The target is a lytic transglycosylase domain-containing protein from Bacteroidota.

Target sequence: MRNTIKYYLAIMAAFATVAIFASYETPTNDPDGTAYNRSIYIPSVDATDEYWFAGERIPTENFDVRERLERELIVNTYYHTSTILNLKKMTRFFPVIEPILKEYGVPEDFKYLAVAESNLSNAKSPVGAKGFWQFMRGTASDYGLQVNTEVDERYHLEKATRAACKYLKKYHEKFGSWINTAAAYNMGPSGFAKEMERQKSDNYFDLNINEETSRYVFRILAIREVLEKPTKFGFDIPEEEKYMPLNNYSVVQVDGAIPNLGDFAKKYGTTYRMLKLYNPWLLSYKLTNSKKKTYDIKIPKQD

Starting minibinder: DLEQRFQARLLDDDGLDNPPETRAGIAAMSPENQAFLMERFRDAVADAEAAGTDPDAIPSELIDDLYRLIYRLMRQ

In silico complex, binder last:
């Protein structure tokens, strides 16, 4: 019985070792078919640089701040699947997000808040937060997004990003700090304000709050550092493997019903799936539009 | 009872996509996270009272903030 436990522990250690090595089987840099080096590169990661978020300094001379950032850098260095996918997706989605952030005067670093919230996808949470920016229905409506059974503009990247900018600017006016605004995005602005009052501090780094919010700004920073400097953290994604922007389309304005989006797609020389890919805010096979609202529908161009 | 109001306002309200999954997720939280969540709800009630509004009529944005916080704590 004691020998059986030792065998299980040895077997589990062997499986962990094999699983780590097996995760690097797919070669990306083997043009001649020579064996790719299967050794795992494990970079040393520390937080010794100077760091800024949205133009606000990260006080890494404080050992607690430095160690909290280092932890998230290490965590994000080894999130291989998510990091590889984000490196591929950012070339598709950041060209949409970045100009809108600039238009609203929201710092560019907030595109990495969208990564933290959704991994650059139209994510759906169990509680009903949806899209790249993870809005609840009520909040989405308050910031001008249409949400019903056929239309959910939380999935409309441009409109949802504009709503996120309005939200972020509102709470930047309240808190006076982009770091605090990001933390409030995670915890809820009212609850964040209450903790600042109770703890007699308006500095995120000095607050003692729930673990999720305490990590959140450091997680955004770590995501940014890895995605902006991928080779430093052991990632090498060739440019040709990154996803192309979804920008080859024309726009059709519709101010009436569309009884069948499959027929609509065929009429304009595309498919139902491609139409939904470019217009993920169209939830149904139809658009009733009884109020005759004008919709701009992206029509993917072939070639 | 604050806990009963929490159940009625947040978990039995039709603002959630999946109330049973959310209830199970809250029950699986650490006692510390459950207490933190309840404190946020208490603060929302107190703010409504201070503003002279119906304490049972918590603003939708505060409710939505609480829903998102629940999800984040469930992921812990």

Every binding outcome here is computed from a predicted structure, and neither the outcomes nor the structures have been measured.

## Mutant 1: position 62

Changing the binder's Leu62 to Arg, in helix 4, gives a predicted gain in affinity. Leucine only grazes the target's Ser190, while arginine rests against it. A longer side chain with a polar tip probably suits this small polar neighbor better. The mutant becomes the baseline, the design on which further substitutions are made.

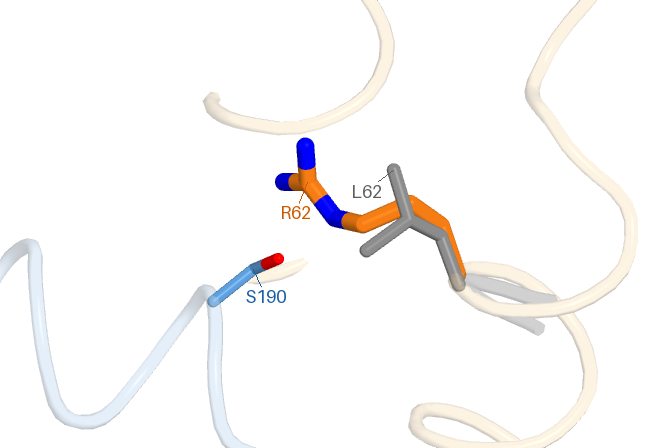
Leu62 to Arg beside target Ser190, with the old side chain in gray, the new one in orange and the target in blue. Here and below, any dashes link polar atoms that lie close in one sampled model; a bond that most other predictions lack is treated as absent in the text.

## Mutant 2: position 76

With Gln76 to Glu at the binder's C-terminus, predicted affinity is essentially unchanged. Glutamate keeps the contacts with target Glu211 and Glu212, adding hydrogen bonds to their backbones and to target Asn210. It also brings a negative charge close to Glu211, which may cancel the benefit. The baseline keeps Gln76.

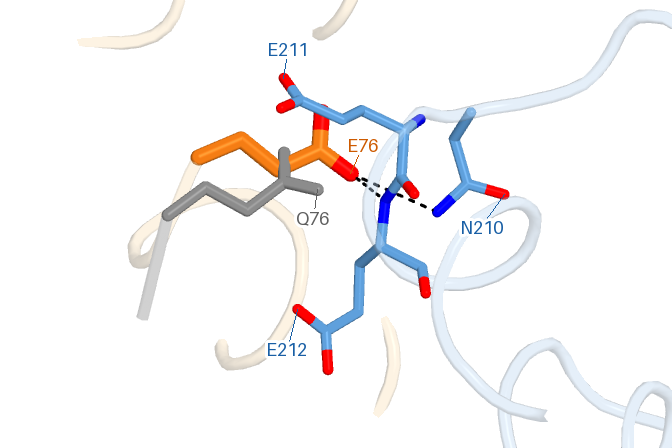
Gln76 to Glu, with target Asn210, Glu211 and Glu212.

## Mutant 3: position 39

Glu39 to Arg reverses a charge in helix 3, and predicted affinity falls. Glutamate forms a salt bridge with target Arg198 while sitting near target Glu195. Arginine bridges to Glu195 instead and lies against Arg198. The trade looks even, but the binder's Arg40 already pairs with Glu195, so another arginine may crowd the patch with positive charge. Glu39 stays.

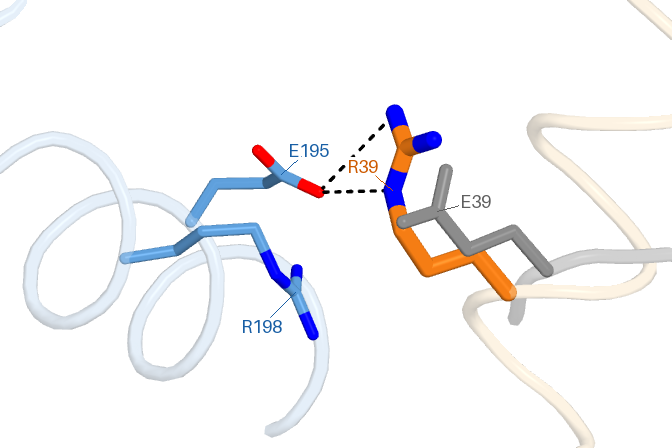
Glu39 to Arg, with target Glu195 and Arg198.

## Mutant 4: positions 40 and 65

Pairing Arg40 to Leu in helix 3 with Asp65 to Asn in helix 4 is computed to be unfavorable. Position 40 gives up its salt bridge to target Glu195 and its contact with Met187, touching target Gly191 and Lys194 instead. Asn65 meets target Gly188 just as aspartate does. The missing bridge is a plausible cause, although neither substitution is tested alone. Both are dropped.

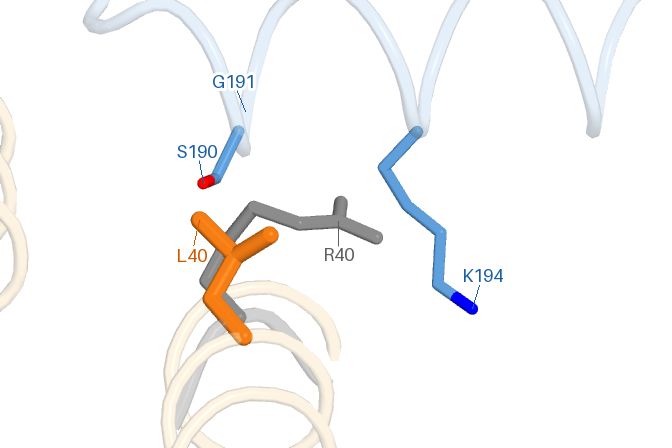
Arg40 to Leu near target Ser190, Gly191 and Lys194, with the old binder laid onto the new pose.

## Mutant 5: positions 62, 64 and 75

Helix 4 takes Arg62 to Asn, Asp64 to Tyr and Arg75 to Met, for a large predicted loss. Asp64 hydrogen bonds to the backbone of target Gly138 and Thr139, and to the Thr139 side chain. Tyrosine still touches target Met136 but makes none of those bonds. Asn62 hardly reaches target Ser190, and Met75 escapes the like charge of target Arg219 without finding a lasting partner. Losing the aspartate's bonds may matter most, but the effects cannot be separated. The baseline stands.

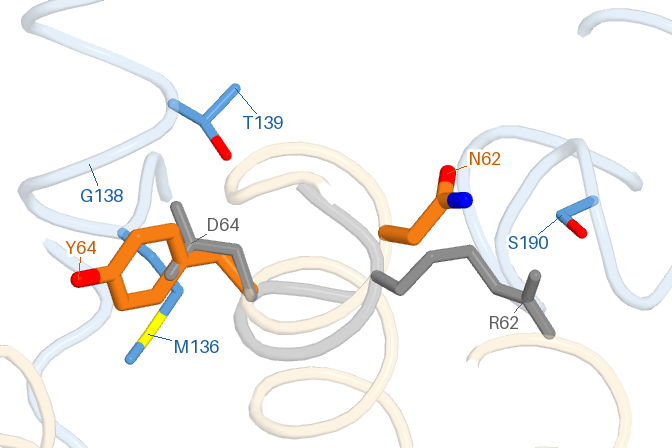
Asp64 to Tyr and Arg62 to Asn, with target Met136, Gly138, Thr139 and Ser190.

## Mutant 6: positions 22 and 60

With Thr22 to Val in helix 2 and Ser60 to Thr in helix 4, predicted affinity rises. Valine replaces a hydroxyl with a methyl and settles against target Pro126 and Val127, a nonpolar patch that threonine only brushes. Thr60 adds a methyl and reaches target Gly138, whereas serine has no consistent contact. Closer packing at either site could explain the gain, and both substitutions join the baseline.

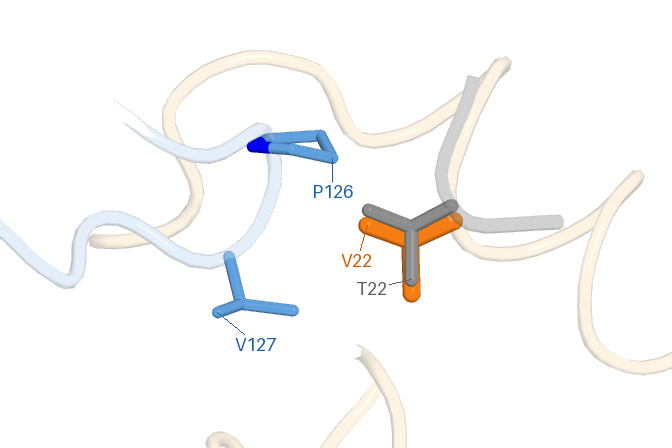
Thr22 to Val, with target Pro126 and Val127.

## Mutant 7: positions 16, 36 and 65

This mutant combines Leu16 to Met in a loop, Phe36 to His in helix 3 and Asp65 to Thr in helix 4. Predicted affinity decreases sharply. In the baseline, Leu16 touches target Val127, Phe36 lies against target Met187 and Asn210, and Asp65 hydrogen bonds to target Tyr167. The mutant cannot be placed reliably on the target, so its contacts are unknown. Disturbing these separate patches together may be too much, and nothing is carried forward.

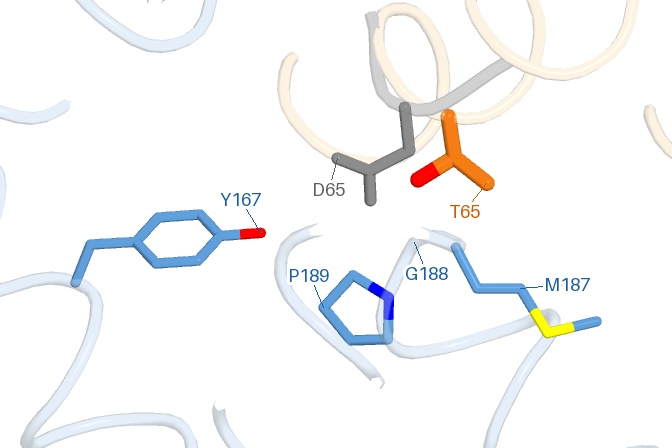
Asp65 to Thr, with target Tyr167, Met187, Gly188 and Pro189.

## Mutant 8: positions 36, 60 and 73

Phe36 to Trp in helix 3, together with Thr60 to Arg and Leu73 to Gln in helix 4, is computed to be strongly unfavorable. The binder shifts on the target. Arg60 still touches target Gly138, but position 36 loses target Met187 and Asn210, and position 73 also loses Asn210. Tryptophan may be too bulky, or glutamine too polar, to preserve that packing. The baseline is unchanged.

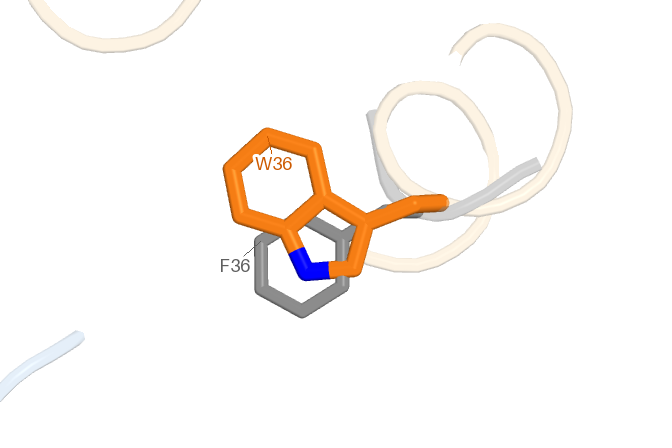
Phe36 to Trp, with the old binder laid onto the new pose and no target residue close enough to draw.

## Mutant 9: positions 16, 61 and 76

Leu16 to Lys in the loop, Glu61 to Ala in helix 4 and Gln76 to Phe at the terminus produce a large predicted loss. Alanine cannot reproduce Glu61's salt bridge with target Lys170 or its hydrogen bonds to target Tyr143 and Tyr171. Lys16 leaves target Val127, and the binder's neighboring Asp17 loses its hold on target Pro126 and Lys130. Phe76 extends its reach to target Glu211 and Arg215, apparently without making up the difference. None is kept.

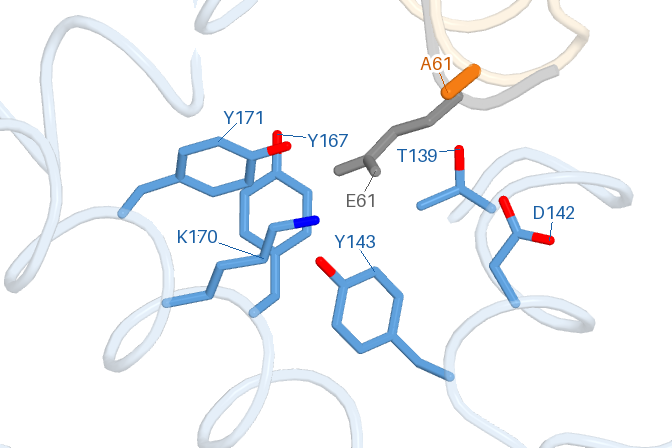
Glu61 to Ala, with target residues including Asp142, Tyr143, Lys170 and Tyr171.

## Mutant 10: positions 21 and 22

When helix 2 receives Glu21 to Tyr and Val22 to Tyr, predicted affinity falls steeply. Tyr22 hydrogen bonds to the backbone of target Pro126 and Val127, but both positions stop packing against the proline. The binder's loop suffers too, as Leu16 loses target Val127 and Asp17 loses its backbone hydrogen bond to Pro126. The large rings probably disrupt a close fit, so the new bonds come at a price. The baseline retains Glu21 and Val22.

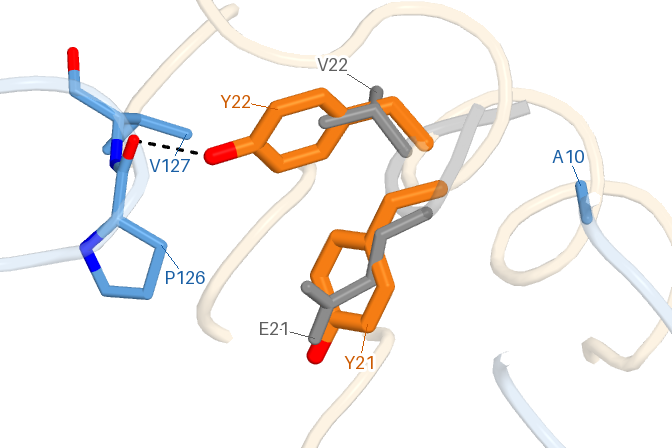
Glu21 to Tyr and Val22 to Tyr near target Pro126 and Val127, with the old binder laid onto the new pose.

## Mutant 11: positions 65, 68 and 69

Asp65 to Ser, Arg68 to Lys and Leu69 to Val each shorten a side chain in helix 4. The result is a large predicted loss. Ser65 lacks the hydrogen bond to target Tyr167. Lys68 still bonds to the backbone of target Tyr185 but loses arginine's packing against that residue and Met136. Val69 gives up light contact with target Met187 and Asn210. Though conservative on paper, together they seem to leave this face underfilled, and they are discarded.

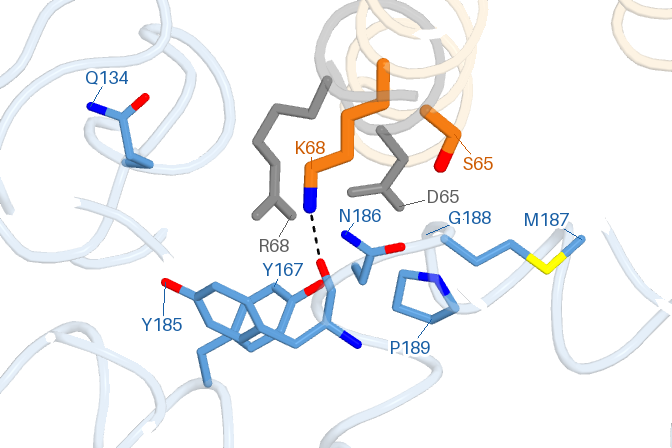
Arg68 to Lys and Asp65 to Ser, with target residues including Tyr167, Tyr185, Met187 and Gly188.

## Mutant 12: position 69

Leu69 to Thr, alone in helix 4, is computed to be strongly unfavorable. Its direct contacts hardly explain this: leucine only skims target Met187 and Asn210, and threonine still skims Met187. Elsewhere, the binder's Leu73 loses target Asn210, and its Asp64 no longer packs against target Thr139. Leucine may help position the helix in a way that smaller, beta-branched residues cannot, which would also fit the valine in mutant 11. Leu69 remains.

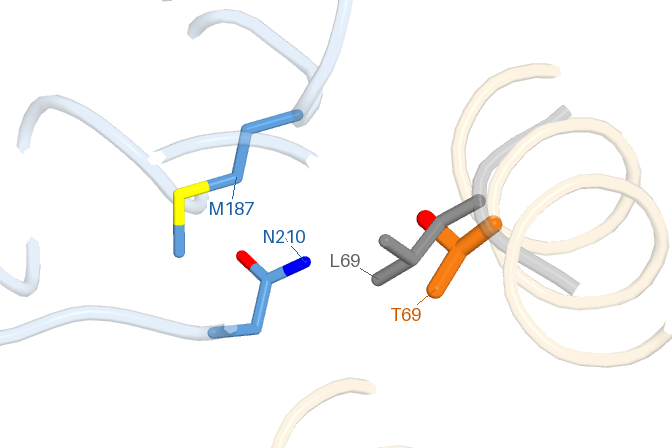
Leu69 to Thr, with target Met187 and Asn210.

## Mutant 13: positions 67, 71 and 76

Tyr67 to Arg and Tyr71 to Trp in helix 4 arrive with the terminal Gln76 to Glu, and predicted affinity increases. Arg67 keeps contact with target Met136 but releases Val127. Trp71 covers target Ser125, Pro126 and Val127, as tyrosine does, with a broader ring. Glu76 again hydrogen bonds to target Asn210 and the backbone of Glu211 and Glu212, while the binder's Arg75 gains a salt bridge to Glu212.

Glu76 alone is neutral on an earlier baseline, suggesting that the gain involves the other substitutions or their combination. All three enter the baseline.

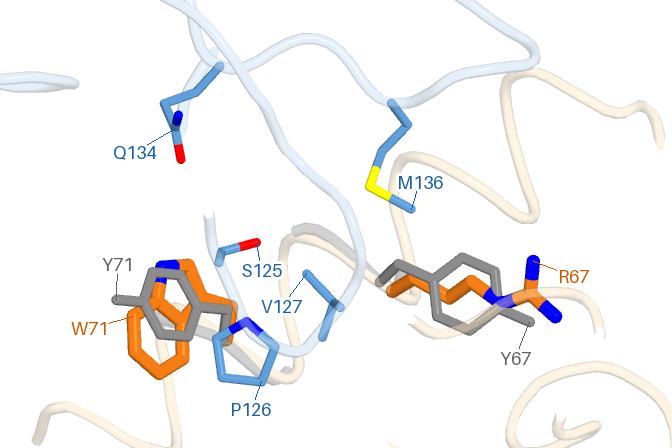
Tyr71 to Trp and Tyr67 to Arg, with target Ser125, Pro126, Val127, Gln134 and Met136.

## Mutant 14: positions 22, 64 and 71

Val22 to Phe in helix 2, plus Asp64 to Ile and Trp71 to Pro in helix 4, brings a large predicted loss. No reliable binding arrangement emerges, so any explanation rests on the old contacts. Isoleucine cannot replace aspartate's hydrogen bonds to target Gly138 and Thr139. Phenylalanine may crowd target Pro126 and Val127, while proline removes a ring from that patch and may distort the helix. The baseline holds.

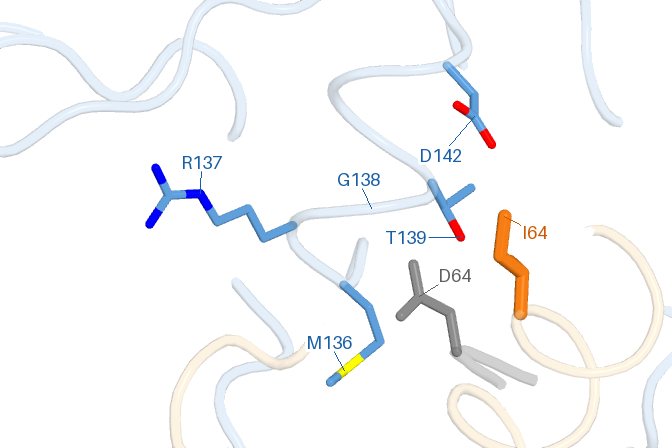
Asp64 to Ile, with target Met136, Arg137, Gly138, Thr139 and Asp142.

## What this target wants

The best design overall is mutant 13, a large predicted gain over the start. It carries Thr22 to Val, Ser60 to Thr, Leu62 to Arg, Tyr67 to Arg, Tyr71 to Trp and Gln76 to Glu.

Final sequence: DLEQRFQARLLDDDGLDNPPEVRAGIAAMSPENQAFLMERFRDAVADAEAAGTDPDAIPTERIDDLRRLIWRLMRE

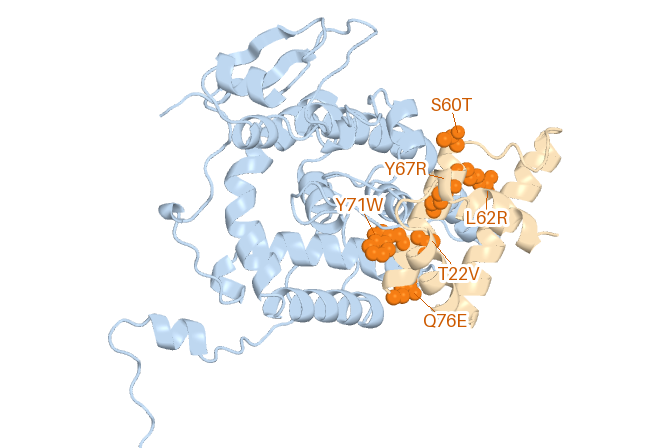
The final complex, with the target in pale blue, the binder in pale orange and side chains that differ from the start as orange spheres.

The predictions favor a helix 4 that carries much of the interface through well-placed charges. Glu61 meets the target's Lys170 and nearby tyrosines, and Asp64 bonds to target Gly138 and Thr139. Arg68 and Arg72 pair with target Glu117, and Arg75 with target Glu212. Arg62, against target Ser190, is the only substitution shown to give a predicted gain by itself.

Around target Pro126 and Val127, the favored design offers nonpolar surface from Leu16, a compact Val22 and an aromatic Trp71. On helix 3, it keeps Phe36 against target Met187, an acidic Glu39 facing target Arg198 and a basic Arg40 facing target Glu195.

The predictions argue against reversing the charge at binder position 39 or swapping Leu69 for threonine, however light its contacts look. They also disfavor bulky rings at 22, removing the acids at 61, 64 or 65, replacing Leu16 or Phe36, and putting proline in helix 4, although those warnings come from combined substitutions and are less certain for any one position.